The target is an MmcQ/YjbR family DNA-binding protein from an Acidimicrobiales bacterium.

Target sequence: MLNKLRSVVLSLPGVEERVSHHAPSFYVRSKSFCRFHDVEFGSDDRVALWCRAPSGAAAELSTAEPERFFQPTPSASGVFADWLGVYLDTVGSDAPDWKELGAMLEEAYRLVAPKRLAAELDQR

Starting nanobody, numbered sequentially along the chain: EVQLVESGGGLVQPGGSLRLSCAASGFNIGVYAIAWFRQAPGKEREGVSGIAPAYGRTYYADSVKGRFTISSDNAKNTVYLQMNSLRPEDTAVYYCARGRFWSLRILDPSNFDYWGKGTLVTVSS

This is the structural model for those sequences.
């Protein structure tokens, strides 16, 4: 799962991977937009990604499709407010769709990327 | 229950204008991509325009750029398509559709989960 996530997000202009809060995290410049979580990285026993989302999207999606989506627990500082959790260890009809997730991760990237870098995606 | 209800179609002369509305219920349009597709007789359904209200992003097919404007009113949970300078080739059934989330990258009908019944727009010479 982590290698698949890397193949998607590291293809975006200017994305770098760093460890933050004991988990693989993906940044453009100084801003993170995606994190990977599994047992090794502080998850209970689920495999998931967290990504930035529009205000209210995490609540809406987690209510509509709770088997696929959740709201990450905010830190005391509120650092992960407006982030969406996506389960990656789902199977069957709820299994991860990486075409769909790629589009979602691109939008998370656009929330924080400098406009010049985001514009490179529009030319691809 | 997710529903999309189109309105505003009708008969108009070339050069005229129409405003289509897509009233959504059962979900918050602010979270999802909403798009207009159209299908003329004997042709495949094609993407016309889309909006992602959370980002203020819009998309237009080349054939309608400069003539059509998509907008949203989140308080009314409604998306609008203002169609100006209409041409006979704009004649089609226009469908409103919801994407699975907020991305506009792909206006392919297979990426949209919920569809309205459509509204007929006829531009007659």
């Amino acid at each position: 799962m982590l290698n698949k996530l890397r193949s998607v997000v590291l293809s975006l202009p200017g994305v770098e991977e760093r460890v933050s809060h004991h988990a693989p995290s993906f940044y453009v410049r100084s801003k993170s937009f995606c994190r990977f979580h599994d047992v090794e990285f502080g998850s209970d026993d689920r495999v998931a990604l967290w990504c930035r989302a529009p205000s209210g999207a995490a609540a809406e999606l987690s209510t509509a499709e709770p088997e696929r989506f959740f709201q990450p627990t905010p830190s005391a500082s509120g650092v992960f407010a407006d982030w969406l959790g996506v389960y990656l260890d789902t199977v069957g009809s709820d299994a991860p769709d990486w075409k769909e997730l790629g589009a979602m991760l691109e939008e998370a990237y656009r929330l924080v990327a400098p406009k010049r870098l985001a514009a490179e995606l529009d030319q691809r | 229950e997710v529903q999309l209800v189109e309105s505003g179609g009708g008969l108009v002369q070339p050069g005229g204008s129409l405003r289509l509305s897509c009233a959504a219920s059962g979900f918050n349009i602010g979270v999802y991509a909403i798009a207009w597709f159209r299908q003329a007789p004997g042709k495949e359904r094609e993407g016309v325009s889309g909006i992602a209200p959370a980002y203020g992003r819009t998309y237009y097919a080349d054939s309608v750029k400069g003539r059509f404007t998509i907008s949203s009113d989140n308080a009314k949970n409604t998306v609008y398509l203002q169609m100006n300078s209409l041409r006979p080739e704009d004649t089609a059934v226009y469908y409103c559709a919801r994407g699975r989330f907020w991305s506009l990258r792909i206006l392919d009908p297979s990426n949209f989960d919920y569809w309205g019944k459509g509204t007929l727009v006829t531009v007659s010479s």

All structures and binding effects described here are predicted by computation; none has been measured.

What does R57E/F101P do to the starting nanobody? It ranks far worse, with no reliable pose. In the starting design, binder R57 forms a salt bridge with target E107, and F101 rests against the target's E100, A103 and M104. Glutamate may repel E107 and proline removes an aromatic ring, so either could be responsible.

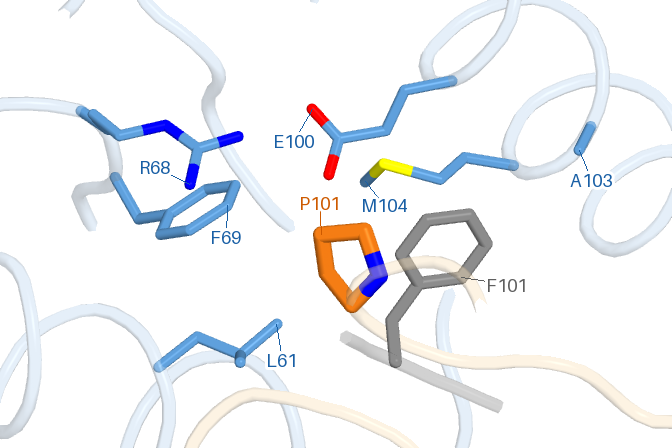
F101P near target E100, A103 and M104, with the old side chain gray, the new one orange and target residues blue. These views use one predicted model apiece and draw its polar contacts as dashes; the description keeps to bonds found in a majority of the models.

How does P53T/S103T compare? This candidate ranks better and becomes the template for further mutations. Binder position 53 has no lasting target contact before or after, and threonine at 103 gives up the serine's contacts with target A103 and E107. Those contacts do not explain the gain, which might come from altered loop shape.

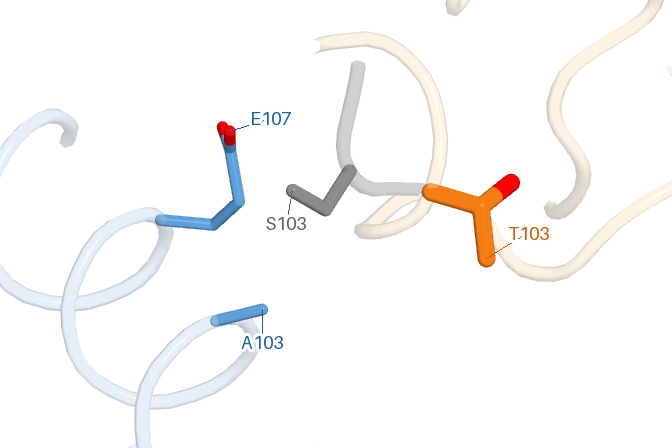
S103T beside target A103 and E107.

What follows from V31T/R100V? The candidate scores far below the template and cannot be placed with confidence. Binder V31 lies against target G56, A57 and E60, while R100 touches L61 and pairs with E65. Making the first more polar or removing the charge of the second could each be costly.

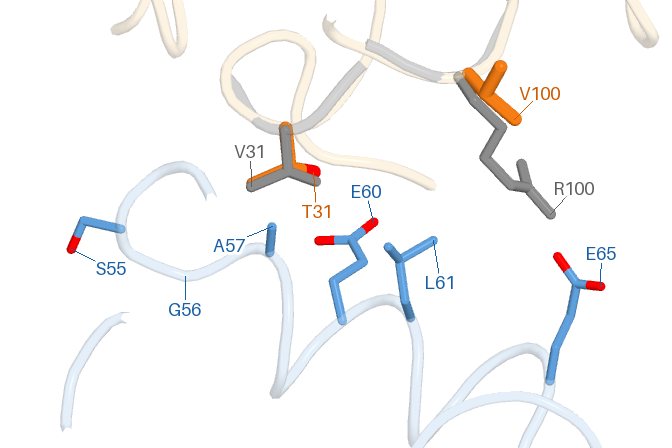
V31T/R100V overlaid on the template's pose, near target G56, A57, E60, L61 and E65.

What happens with Y55V? The ranking hardly moves, so the template stays. The binder's tyrosine covers target P54 and L111, whereas valine touches E107 instead. The ring seems dispensable here.

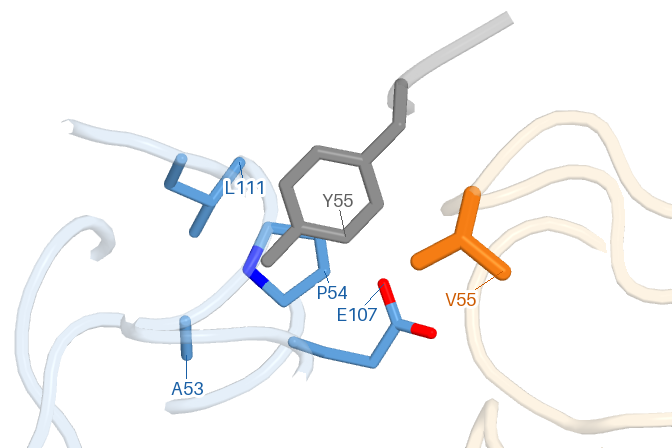
Y55V among target P54, E107 and L111.

Where does R57T/F101I land? It ranks worse, and the binder shifts on the target. R57 loses its salt bridge to target E107, and position 101, which in this template meets target P54 and E107, loses its hold too. Neither shorter replacement finds a steady partner, which probably accounts for the decline.

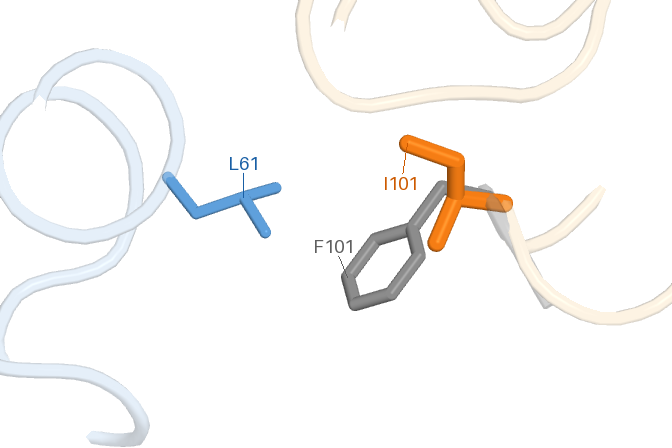
F101I near target L61, with the old binder overlaid on the new pose.

Does A54P make a difference? It scores about level with the template and is not kept. Alanine and proline in this CDR2 position both sit against the target's P54, suggesting that either small nonpolar residue serves.

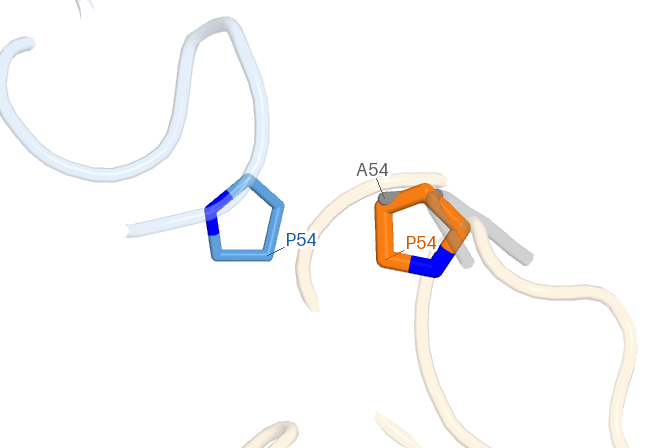
Binder mutation A54P beside target P54.

What is the effect of F101R? It is expected to reduce affinity sharply, and no dependable pose emerges. A flat, nonpolar ring against target P54 and E107 gives way to a flexible, charged chain. Even with a glutamate nearby, this position appears to need hydrophobic packing more than positive charge.

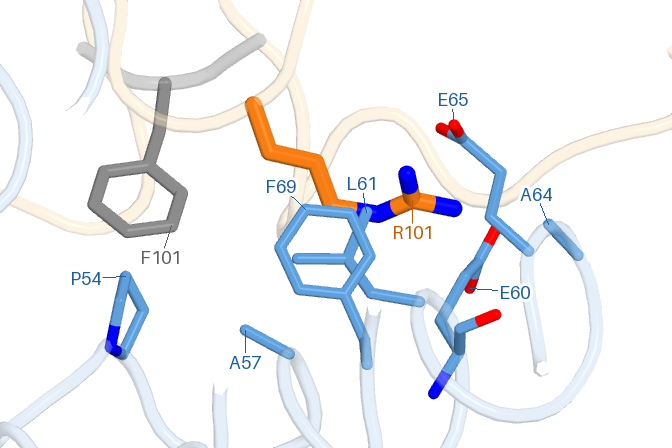
F101R overlaid on the template's pose, with target P54, L61, E65 and F69.

How does F27Y fare? Its rank is essentially unchanged, and the template stands. Both rings only graze target E60, so the added hydroxyl seems to contribute little to CDR1.

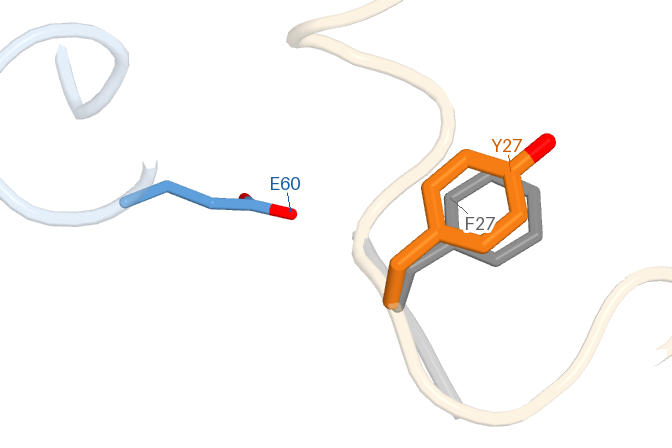
F27Y next to target E60.

What comes of Y55F/R57L? This pair scores below the template. Phenylalanine preserves the tyrosine's contacts with target P54 and L111 and adds E107, but leucine merely brushes E107 where arginine forms a salt bridge. The lost charge pair is the likelier cause, although the mutations are not tested separately.

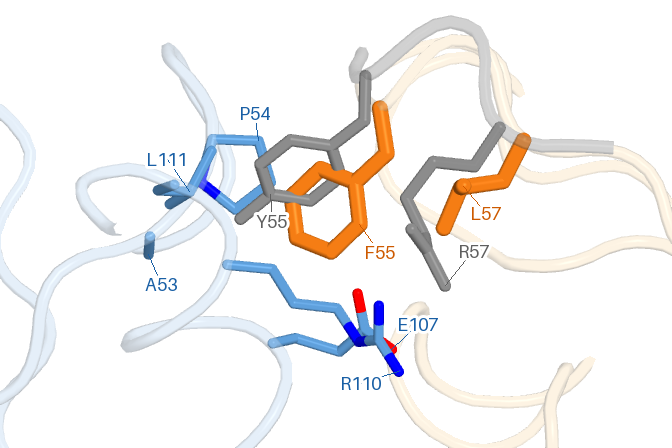
Y55F/R57L facing target P54, E107, R110 and L111.

What about V31P/Y55T/F101P/T103G? The candidate ranks worse and has no trustworthy pose. It replaces V31 against the target's G56, A57 and E60, and removes both aromatic rings that meet target P54. Proline and glycine may also reshape the loops, so no single cause can be picked out.

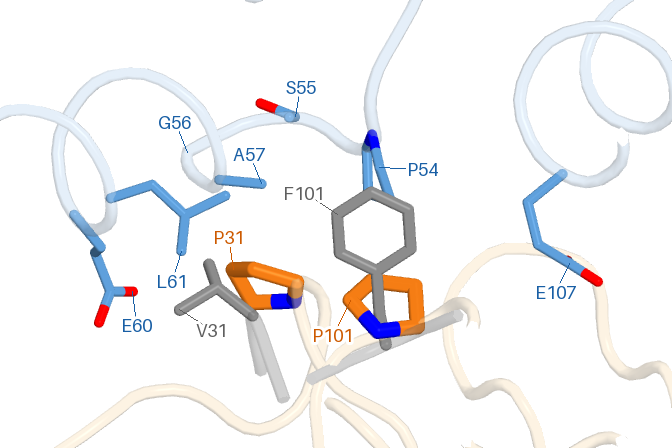
V31P and F101P near target P54, G56, A57, E60 and E107.

How does the interface respond to Y55D? The mutation is expected to reduce affinity. Tyrosine's contacts with target P54 and L111 disappear, and the aspartate sits close to target E107. Since valine is tolerated here, repulsion between the acids is a likelier explanation than smaller size.

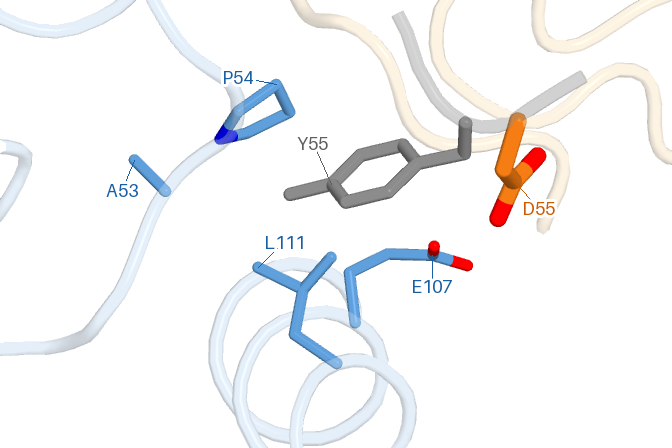
Y55D with target P54, E107 and L111.

Where does F27Q/Y55L/F101E/W102L stand? It ranks far worse, and its placement is uncertain. In the template, binder W102 nestles among target L61, F69, E100, A103 and M104 and hydrogen-bonds to E100. Leucine can match neither its surface nor that bond, but the acid at 101 or the other mutations could also contribute.

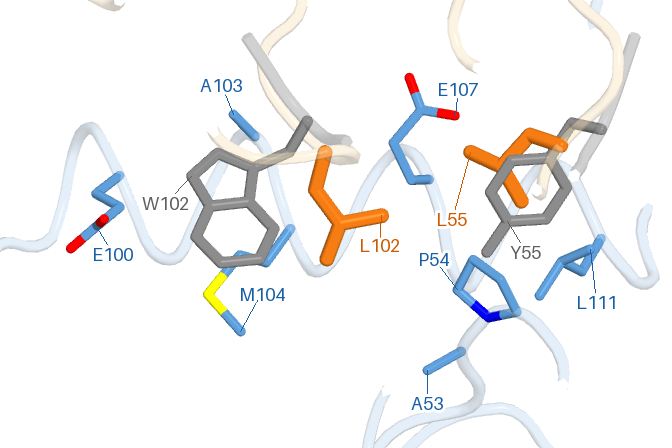
W102L and Y55L overlaid on the template's pose, near target P54, E100, A103, M104 and L111.

What does Y32K bring? It scores far below the template, without a convincing pose. The binder's tyrosine lies against target E60, which might seem a natural partner for lysine. Apparently a positive charge cannot replace what the tyrosine provides.

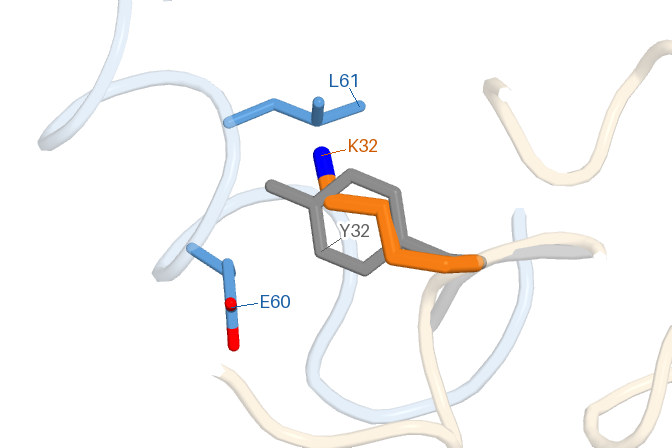
Y32K overlaid on the template's pose, beside target E60 and L61.

And what of R100K? It is expected to enhance affinity, and it becomes the template. Arginine touches target L61 and pairs with E65, whereas lysine forms a salt bridge with the target's E100. Binder T103 also gains contact with target M104, so the change of partner may seat CDR3 more favorably.

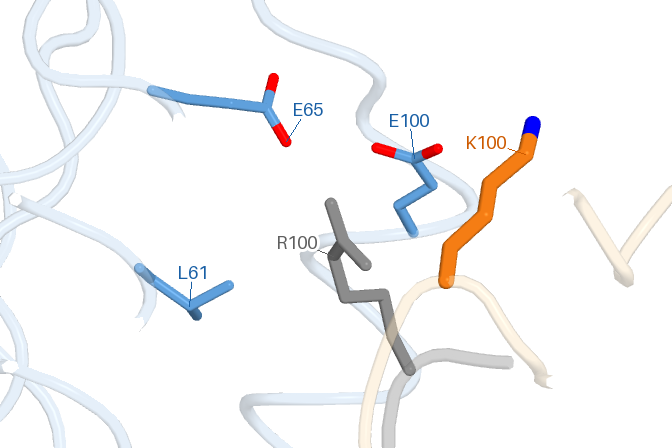
R100K among target L61, E65 and E100.

How does F27R/Y55V/T103F/N111D perform? It ranks better, and all four mutations are carried forward. R27 forms a salt bridge with target E60, which the phenylalanine hardly reaches, and binder N28 gains a hydrogen bond to the same acid. F103 keeps the threonine's contacts with target A103 and M104 and extends to E107. V55 retains only target P54, while binder position 111 stays out of contact. The new charge pair and broader packing plausibly help, but this candidate cannot apportion the credit.

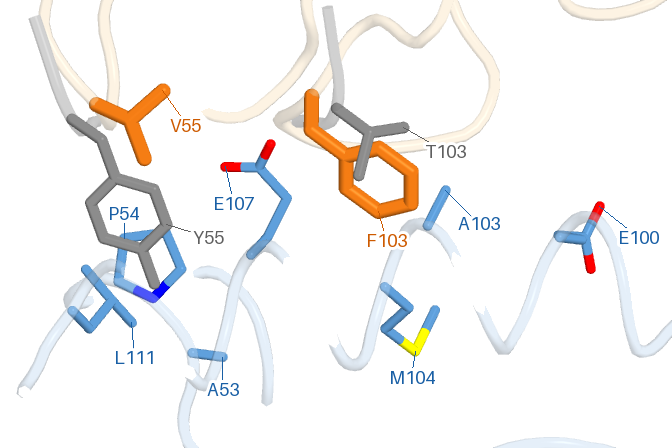
T103F and Y55V near target P54, A103, M104, E107 and L111.

What does F112A change? The candidate scores above the template and replaces it. Neither residue makes steady contact with the target, and binder V31 even loses its contact with target E60. The interface offers no explanation, though an indirect effect on CDR3 shape is possible.

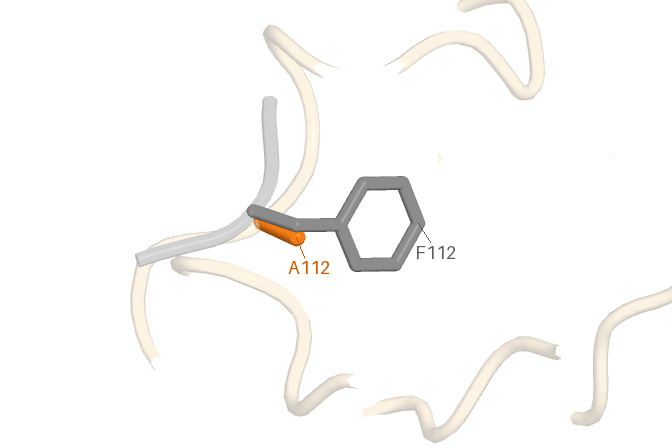
F112A, with no target residue close enough to be drawn.

What is the result of Y32L? A large loss of affinity is predicted, and tyrosine stays. In this template it hydrogen-bonds to target E60 and lies against E60 and L61. Leucine keeps only the packing against E60, and binder N28 loses its hydrogen bond as well. A new salt bridge from binder R98 to E60 evidently does not compensate. Together with Y32K, this suggests that tyrosine's combination of ring and hydroxyl matters.

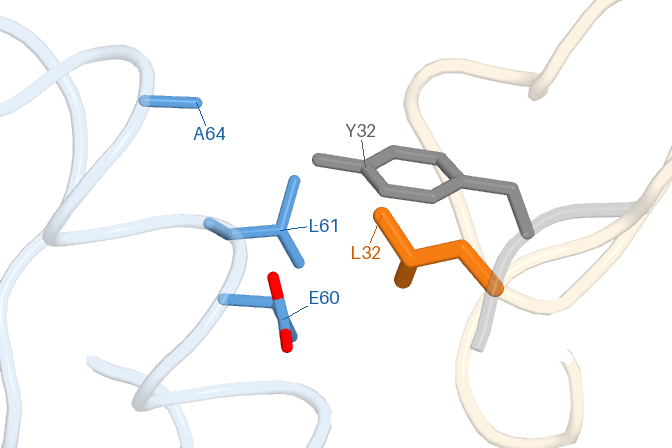
Y32L beside target E60, L61 and A64.

How does the reversion V55Y turn out? It ranks far worse, so valine remains. Tyrosine keeps target P54 and adds L111, while binder Y32 loses contact with target L61. These small changes hardly explain so large a drop. Because the two residues rank alike in an earlier template, the preference probably depends on the mutations acquired since.

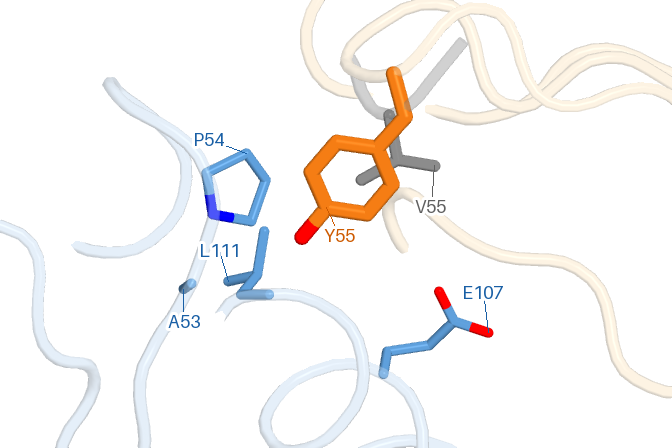
V55Y near target P54, E107 and L111.

The best design overall is the template produced by F112A. It carries F27R/P53T/Y55V/R100K/S103F/N111D/F112A relative to the starting nanobody, ranks far better than it, and has a confidently predicted interface.

Final sequence: EVQLVESGGGLVQPGGSLRLSCAASGRNIGVYAIAWFRQAPGKEREGVSGIATAVGRTYYADSVKGRFTISSDNAKNTVYLQMNSLRPEDTAVYYCARGKFWFLRILDPSDADYWGKGTLVTVSS

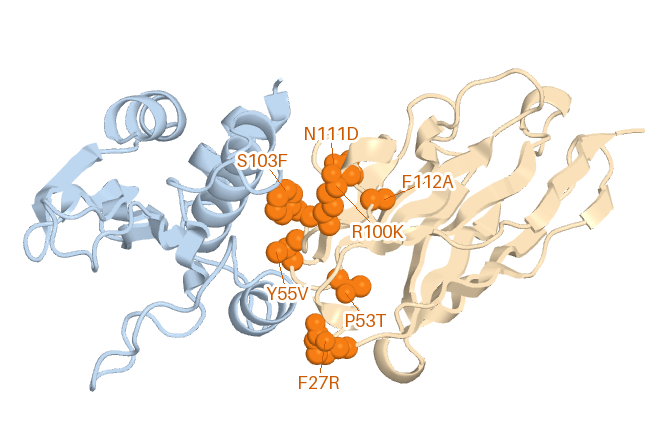
The final complex, with the target pale blue, the binder pale orange and side chains that differ from the start as orange spheres.

So what does this target want from a binder? The predictions favor aromatic CDR3 side chains on its largely nonpolar, helical patch. In the final model, binder F101 covers target L61, F69, E100 and M104. W102 reaches from target A53 and P54 across A57, L61 and L84 to M104 and E107, and F103 lies over target A103, M104 and E107. The individual evidence is strongest for F101, since W102 and F103 are tested only alongside other mutations.

Around that core, the predictions favor polar partners for the target's acids. Target E60 takes a salt bridge from binder R27 and hydrogen bonds from N28 and Y32, while target E107 pairs with binder R57. Small nonpolar residues complete the fit, with binder V31 against target G56 and A57, and binder A54 and V55 against target P54. Lysine at binder position 100 and alanine at 112 are also preferred, although neither holds a steady target contact in the final model.

The predictions argue against lysine or leucine at binder position 32, arginine at 101, aspartate at 55 and, in the final setting, tyrosine at 55. Every candidate that replaces R57 also ranks worse, though always with a second mutation, so that arginine is best kept.